# Mutations at the interface of a minibinder and an anti-sigma factor antagonist

The target is an anti-sigma factor antagonist from Alphaproteobacteria, possibly a single domain of the full protein. Its binding site is a mostly helical surface, with nonpolar patches bordered by polar and charged residues.

Target sequence: MSGTISVERSDKETVINIKGRFNFEMHSQFRTAYQEDTSKGQKGRKFVIDLSGTEYIDSSALGMLLLLREEAGTNESDIEIINAKPEIRKILETANFQRLFKIS

Starting design, an 89-residue minibinder: SNEEKKEKLIEKMIEMIIDFLKYMKIFIKLIQEGLEELEEEEEEEEEDEEEIEEKKEQIRVLIQLLVEMIKDFMEEFKELMEELIELEQ

Co-folded model of the target and the binder:
């Protein structure tokens, strides 16, 4: 069972909310959620990945986050991951994501 | 129709391959960067042995994640290939 993605855009911020399972099945939806914002060359845009509703994450999801970081980095954008549940946060920390992302 | 279903399936498989290759490239880049940093630190006499071992473990984790991702992709792709083959009949 795949999850769902919702996006809220403002002037300088894109919030991507992920509910349910965050795995490879979500690759097209996740890319679509941020692709317009990274391709337009907007500098300083902040991306917030809200994992409050996320119940499962795998290595493909980690790859998706890393790709966003690389694409956002060409525009000097910040990425924050917020509200990860304890088990998900542990996965992120095991992959050492706190060195790559702001995690709150 | 079967022809319309085949076209959509092929498009899905192409998107899967493209995105998968992008994810693979990112993991490989991080592994390469980690190995380069490790090599530089091992050449220094004053390096912290605990810090070196932490970097080695980080690289091991990245490799394990890449392998897991490849396995999951191959299983999913194989299922779509079997579906496509059935539609060709």
């Amino acid at each position: 069972m795949s999850g769902t993605i919702s996006v809220e855009r403002s002037d300088k911020e894109t919030v991507i909310n992920i509910k349910g399972r965050f795995n490879f099945e979500m690759h097209s939806q996740f890319r679509t959620a941020y692709q317009e914002d990274t391709s337009k060359g907007q500098k300083g845009r902040k991306f917030v990945i809200d994992l409050s509703g996320t119940e499962y994450i795998d290595s493909s999801a980690l790859g998706m986050l890393l790709l966003l970081r690389e694409e956002a980095g060409t525009n000097e954008s910040d990425i924050e991951i917020i509200n990860a549940k304890p088990e998900i946060r542990k996965i992120l920390e095991t992959a050492n994501f706190q060195r790559l992302f702001k995690i709150s | 129709s079967n022809e319309e279903k085949k076209e959509k399936l092929i498009e899905k498989m192409i998107e899967m391959i493209i995105d998968f290759l992008k994810y693979m490239k990112i993991f490989i880049k991080l592994i390469q960067e980690g190995l380069e940093e490790l090599e530089e630190e091992e050449e220094e006499e004053e390096e912290d042995e605990e810090e070196i071992e932490e970097k080695k473990e980080q690289i091991r984790v990245l490799i394990q994640l890449l392998v897991e991702m490849i396995k999951d992709f191959m299983e999913e792709f194989k299922e779509l290939m079997e579906e496509l083959i059935e539609l060709e009949q």

Every structure and binding outcome here is a computed prediction, not a measurement.

In the starting design, binder helix 1 runs from target F24, H27 and R31 across to L66, L67 and E70. Helix 2 passes target N96, T94, S59 and S60 and also reaches F24. Each mutant adds two mutations to the best design so far, so its outcome belongs to the pair.

## The serine pair and neighboring contacts

Our model suggests that G to N at position 34, together with M to L at position 69, enhances recognition of the target. Position 34, on helix 1, has no stable target contact either way. On helix 2, L69 rests against target S59 and S60 as methionine does, but without the backbone hydrogen bond to S59. The contacts do not explain the gain. Both mutations are carried forward.

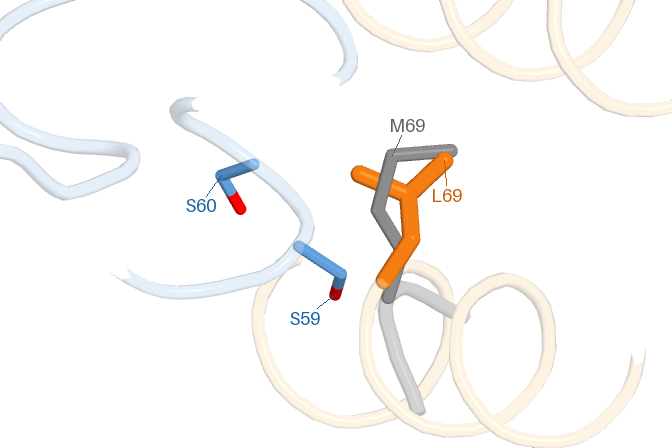
M to L at position 69 beside target S59 and S60, with the old side chain gray, the new one orange and target residues blue. These views use one predicted model apiece and draw its polar contacts as dashes; the text follows the consensus of the predictions, so the two can differ.

Grafting F to L at position 20 and L to F at position 69 onto the best design so far greatly loosens its predicted grip. Position 20 loses target F24, while F69 reaches F24 and leaves S59. Binder Y23 also loses target F24 and H27, and binder F27 loses L62, suggesting that the relocated bulk disturbs neighboring packing. Neither mutation is kept.

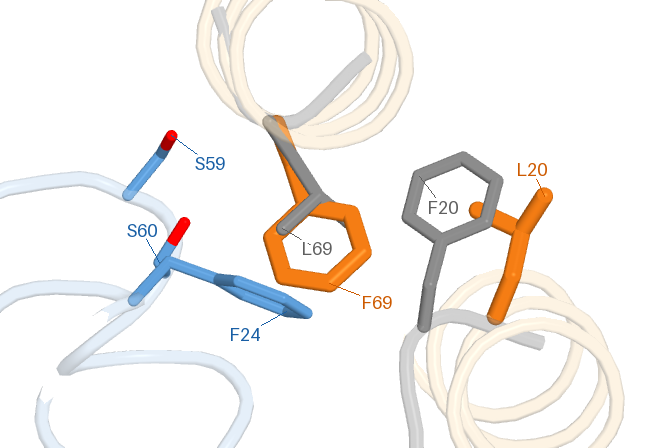
L to F at position 69 and F to L at position 20, with target F24, S59 and S60.

With E to W at position 37 and Q to R at position 58, the modeled interface is likely worse than that of the best design so far. Tryptophan gives up a salt bridge to target R99 and finds no lasting contact. Arginine stays against target N96 but lacks glutamine's hydrogen bond to the A95 backbone. These polar losses may account for the decline, and the pair is dropped.

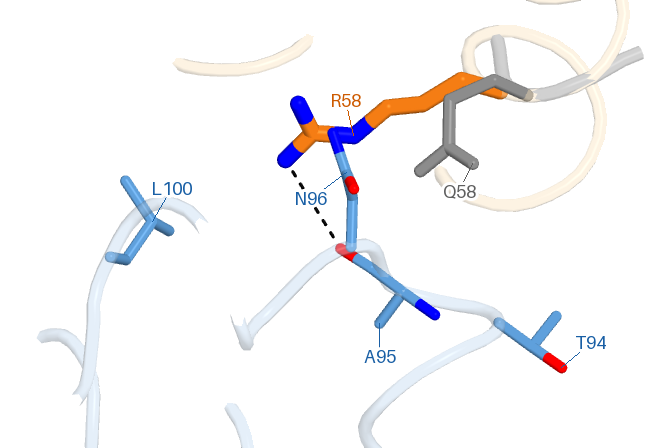
Q to R at position 58, with target T94, A95, N96 and L100.

Set against the best design so far, the mutant with E to Q at position 15 and L to I at position 30 is far inferior in predicted binding. Neutral Q15 touches target R31 but cannot retain the salt bridge. I30, which branches closer to the backbone than leucine, keeps target L66 but no longer reaches L100. Either loss could matter, and both mutations are discarded.

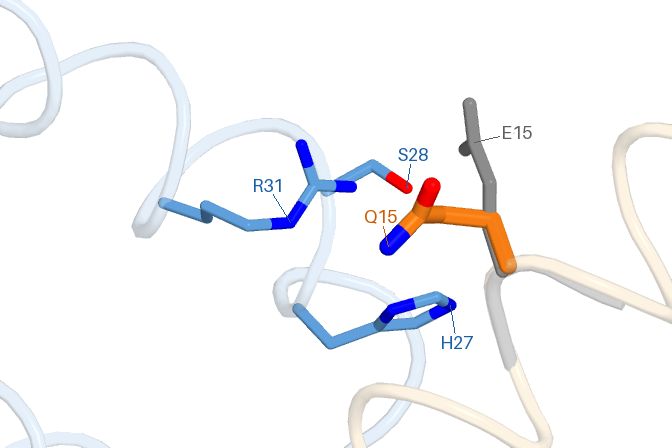
E to Q at position 15, with target H27, S28 and R31.

## The surface around target F24 and G63

Predicted binding strength with M to F at position 16 and F to L at position 27 seems far lower than for the best design so far. Beforehand, M16 contacts target F24 and H27, while binder F27 spans target S59, L62, G63 and L66. The mutant cannot be placed reliably on the target, so its contacts are unknown. It is set aside.

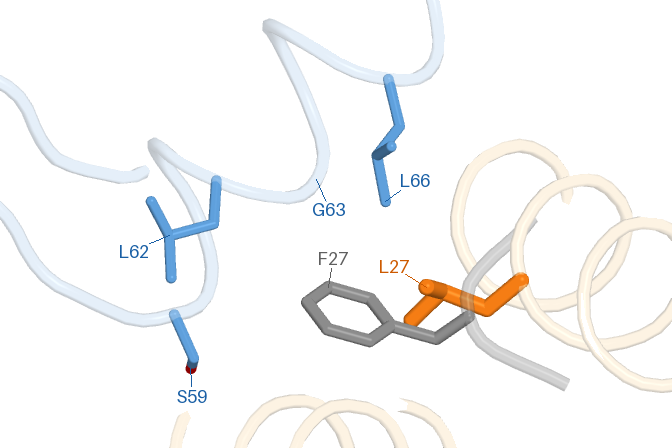
F to L at position 27, with target S59, L62, G63 and L66.

The model suggests that M to A at position 16 and E to Y at position 76 together enhance recognition. Alanine only grazes target F24 and H27, which methionine packs against. Tyrosine, on helix 2, removes a negative charge near target E25 and lies against F24, E25 and H27. It plausibly relieves repulsion while covering surface that methionine vacates. This mutant becomes the best design so far.

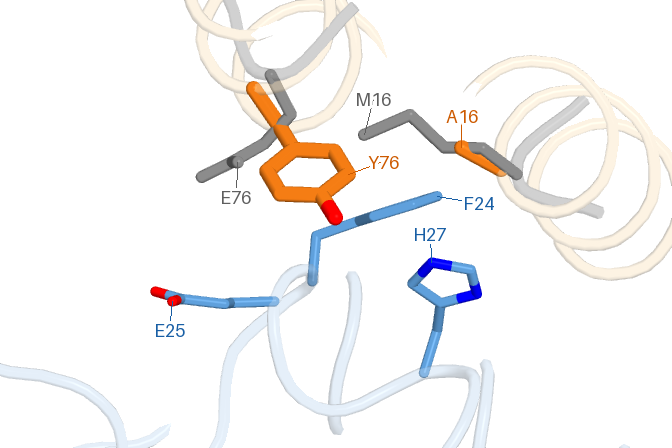
E to Y at position 76 and M to A at position 16, with target F24, E25 and H27.

Adding Y to F at position 23 and L to Y at position 69 is predicted to loosen the grip sharply. Binder Y23 touches target F24, H27, G63, M64 and L67, whereas F23 retains only G63. Y69 reaches target F24 as binder F20 loses it. A ring at position 69 may displace its neighbors, so the missing hydroxyl at 23 need not be responsible. Neither mutation is retained.

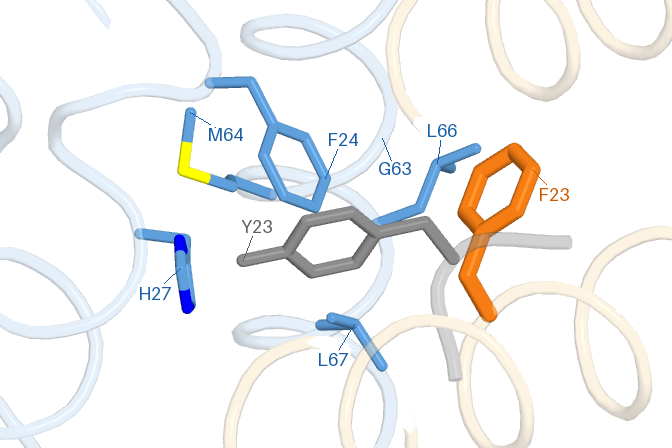
Y to F at position 23, with target F24, H27, G63, M64 and L67.

The computed interface for L to Q at position 69 with F to Y at position 73 is likely much worse than that of the best design so far. Y73 still meets target F24. Q69 keeps target S59 and S60 and adds a backbone hydrogen bond to S59, while binder E68 loses its own bond to that serine. Burying more polar groups may be costly here. The pair is dropped.

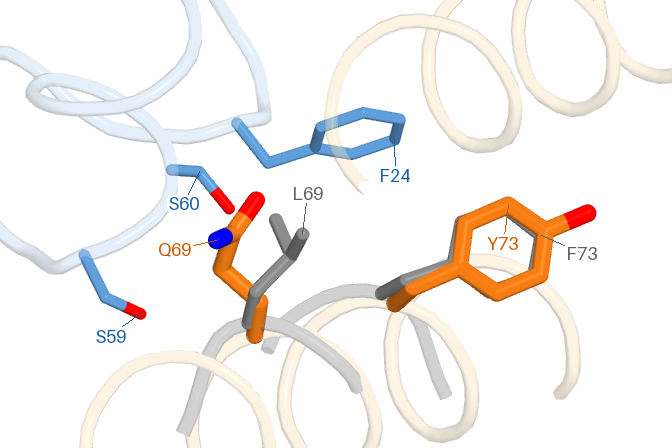
L to Q at position 69 and F to Y at position 73, with target F24, S59 and S60.

The mutant with Y to L at position 23 and E to K at position 79 is about equal to the best design so far in predicted binding. Leucine preserves packing on target F24, G63, M64 and L67, losing H27, and K79 merely brushes target E25. An aromatic ring thus appears dispensable at position 23. With no clear gain, the mutations are not adopted.

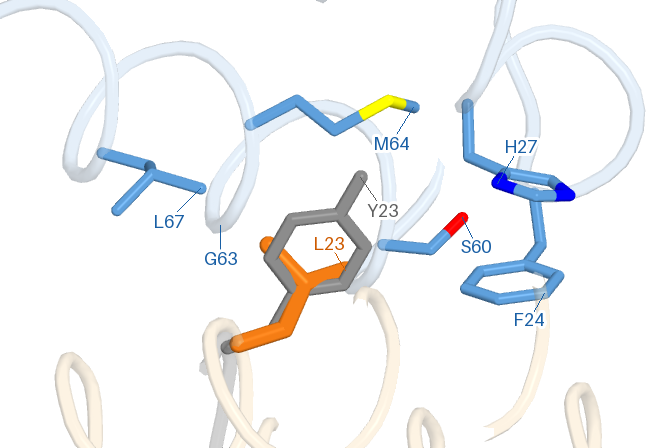
Y to L at position 23, with target F24, H27, G63, M64 and L67.

## The edge at target R31 and the contacts of helix 2

Modeled binding seems much weaker with D to L at position 19 and L to V at position 30. Aspartate forms a hydrogen bond to target H27 and a salt bridge with R31; leucine touches both but can form neither interaction. The shorter V30 scarcely reaches target L66, and binder K22 now sits near the like-charged R31. Polar and nonpolar losses may both contribute, and the mutant is discarded.

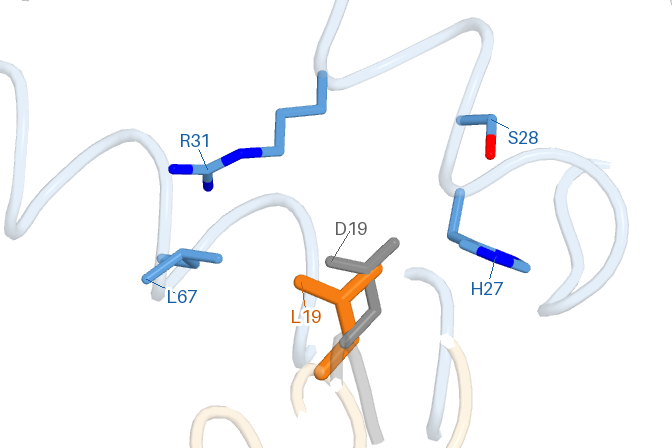
D to L at position 19, with target H27, S28, R31 and L67.

Our model suggests that D to Y at position 19 with L to T at position 69 severely hinders recognition. Y19 hydrogen-bonds to target R31 and reaches L67, but the salt bridge and the bond to H27 disappear. T69 trades packing on target S59 for hydrogen bonds. The new bonds apparently cannot replace the lost charge pairing and nonpolar contact, and neither mutation is kept.

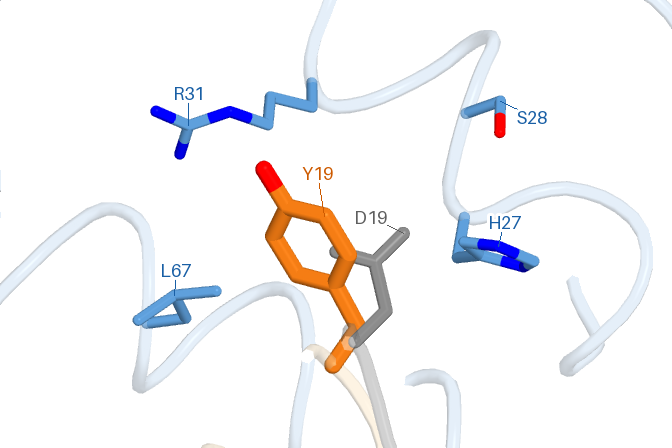
D to Y at position 19, with target H27, S28, R31 and L67.

Grafting F to L at position 20 and L to S at position 65 onto the best design so far leaves its predicted grip essentially unchanged. L20 holds target F24 this time, joined by binder L69. S65 loses target L62 and A95 but keeps the backbone bond to S59. This tolerance hints that F69 drives the earlier decline involving L20, although the surrounding sequence differs. The pair is not adopted.

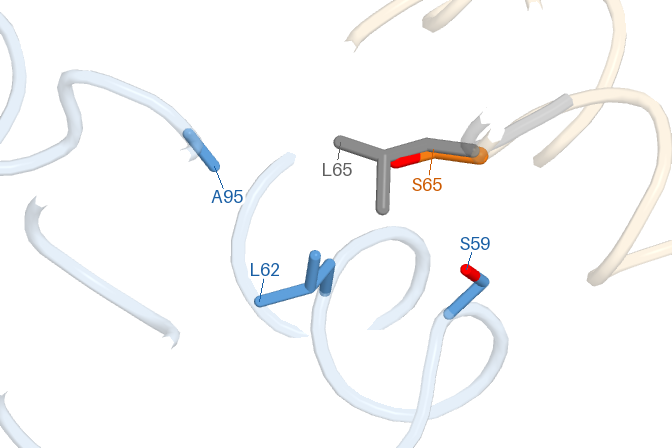
L to S at position 65, with target S59, L62 and A95.

For E to D at position 15 with V to T at position 61, the modeled interface is likely on a par with the best design so far. D15 forms a salt bridge with target R31, which E15 only skims in the current structure. Threonine, similar in shape to valine, still rests on target T94. These conservative mutations are not carried forward.

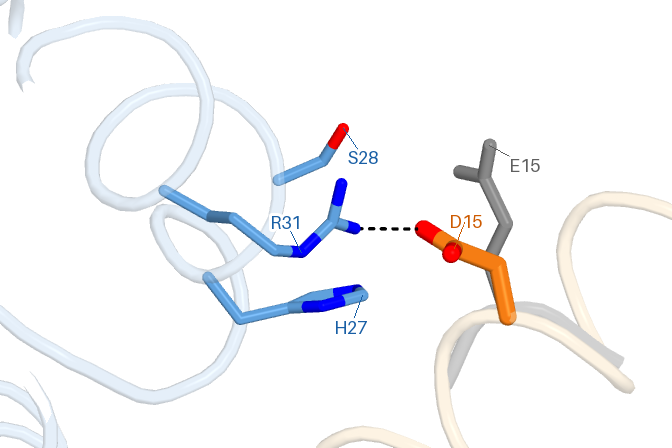
E to D at position 15, with target H27, S28 and R31.

## The stretch from target D58 to L67

Compared with the best design so far, the mutant with K to M at position 22 and L to E at position 69 has far inferior predicted binding. M22 keeps lysine's contact with target L67. E69 hydrogen-bonds to target S59 and S60, while binder E68 loses its bond to S59. Stripping water from a carboxylate here may cost more than the new bonds return. Both mutations are dropped.

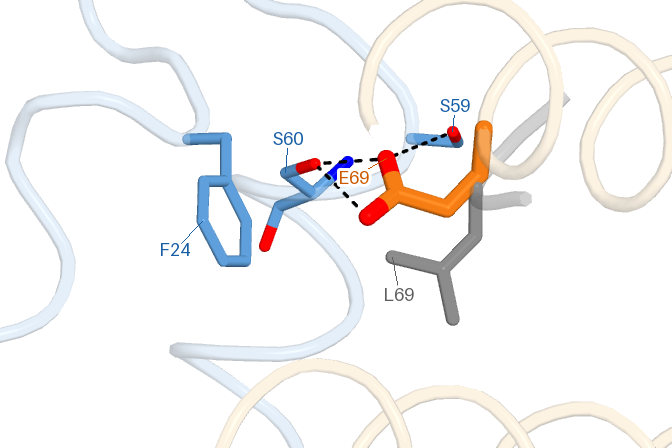
L to E at position 69, with target F24, S59 and S60.

Expected binding strength seems far lower with F to L at position 27 and F to E at position 73. The smaller L27 keeps target L66 but loses L62 and G63. E73 puts a charge against the nonpolar ring of target F24, and binder L65 and E68 lose their hydrogen bonds to S59. Either mutation could undermine the central packing, and neither is retained.

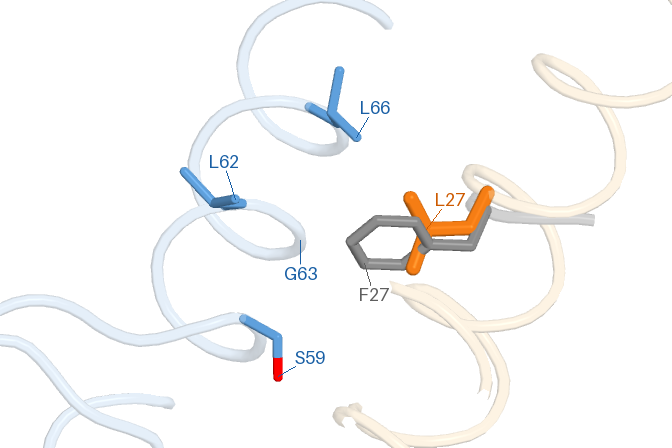
F to L at position 27, with target S59, L62, G63 and L66.

The model suggests that L to H at position 65 with D to E at position 72 enhances recognition. Histidine loses target A95 but keeps L62 and adds packing and another hydrogen bond to S59. E72 remains near the like-charged target D58, yet now bonds to the backbone of S59 and S60 and to the S60 side chain. Its extra methylene probably supplies the reach. Both mutations are carried forward.

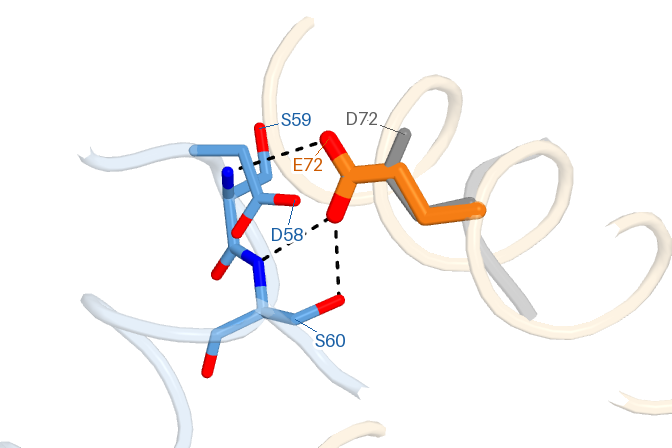
D to E at position 72, with target D58, S59 and S60.

## The margins near target S28 and N96

Introducing E to D at position 15 and Q to G at position 58 leaves the predicted grip about the same. D15 keeps the salt bridge with target R31 but loses the hydrogen bond to S28, and glycine gives up the bond to target N96. These peripheral bonds appear to contribute little. The best design so far stands.

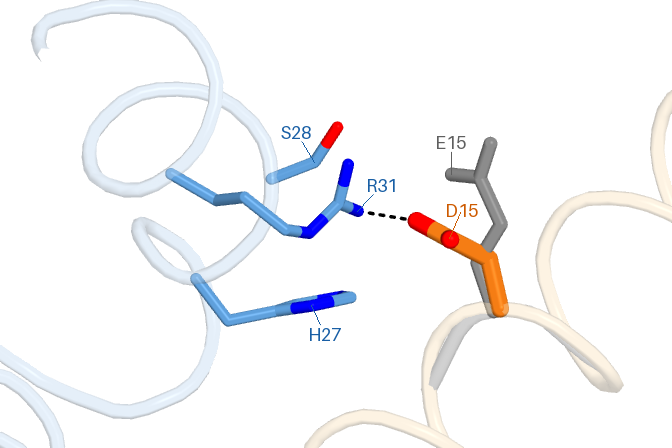
E to D at position 15, with target H27, S28 and R31.

The computed interface with E to H at position 15 and K to L at position 22 likely matches that of the best design so far. H15 loses the bonds to target S28 and R31 and only brushes H27, while L22 maintains contact with target L67. The salt bridge from position 15 seems dispensable, perhaps because binder D19 also pairs with R31. Neither mutation is adopted.

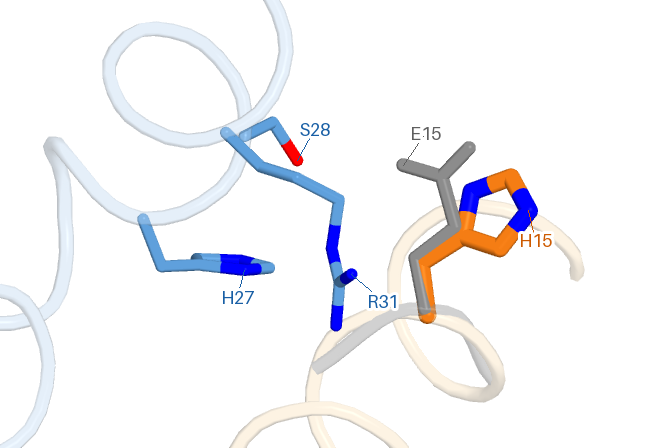
E to H at position 15, with target H27, S28 and R31.

Set against the best design so far, the mutant with A to P at position 16 and V to I at position 61 is inferior in predicted binding. I61 still meets target T94. P16 touches target H27 as well as F24, but binder Y76 loses H27. Proline lacks a backbone amide hydrogen and may distort helix 1. The pair is discarded.

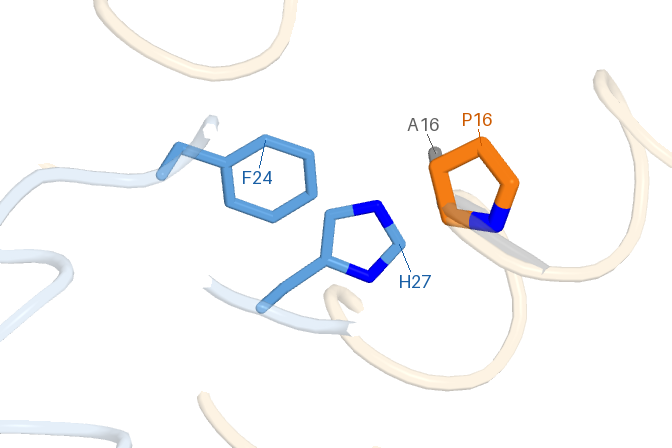
A to P at position 16, with target F24 and H27.

## The whole interface

The best design overall is the mutant that introduces H65 and E72, and it also carries A16, N34, L69 and Y76. Its predicted binding is far better than that of the starting design.

Final sequence: SNEEKKEKLIEKMIEAIIDFLKYMKIFIKLIQENLEELEEEEEEEEEDEEEIEEKKEQIRVLIQHLVELIKEFMEYFKELMEELIELEQ

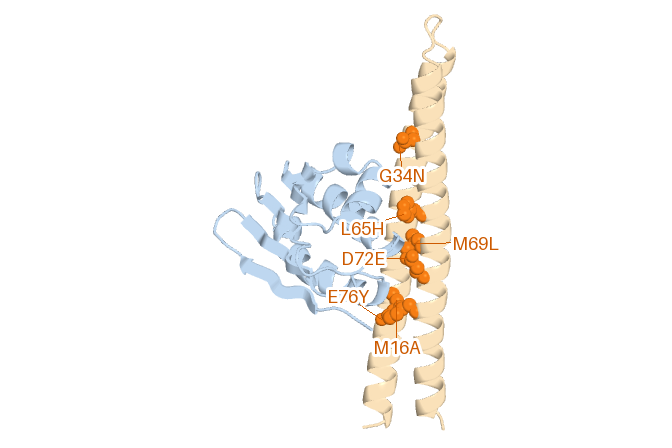
The final complex, with the target pale blue, the binder pale orange and side chains that differ from the start as orange spheres.

The predictions favor a largely nonpolar center. Binder F20, Y23, F73 and Y76 gather around target F24, with a small alanine at position 16, while binder I26, F27 and L30 cover the patch around target L66. Leucine can serve at position 20 or 23. At position 69, against target S60, leucine fares best: every pair placing an aromatic or polar residue there is predicted to bind far worse.

Around this center, the predictions favor binder D19 pairing with target H27 and R31, and binder H65 and E72 hydrogen-bonding at target S59 and S60. Binder positions 15, 22, 58 and 61 tolerate some substitutions.

Although paired mutations leave individual effects uncertain, the predictions argue against removing the acid at binder position 19, shrinking F27, replacing L30 with a beta-branched residue, or placing a negative charge at 73 or proline at 16. They favor added hydrogen bonds where the central nonpolar packing stays intact.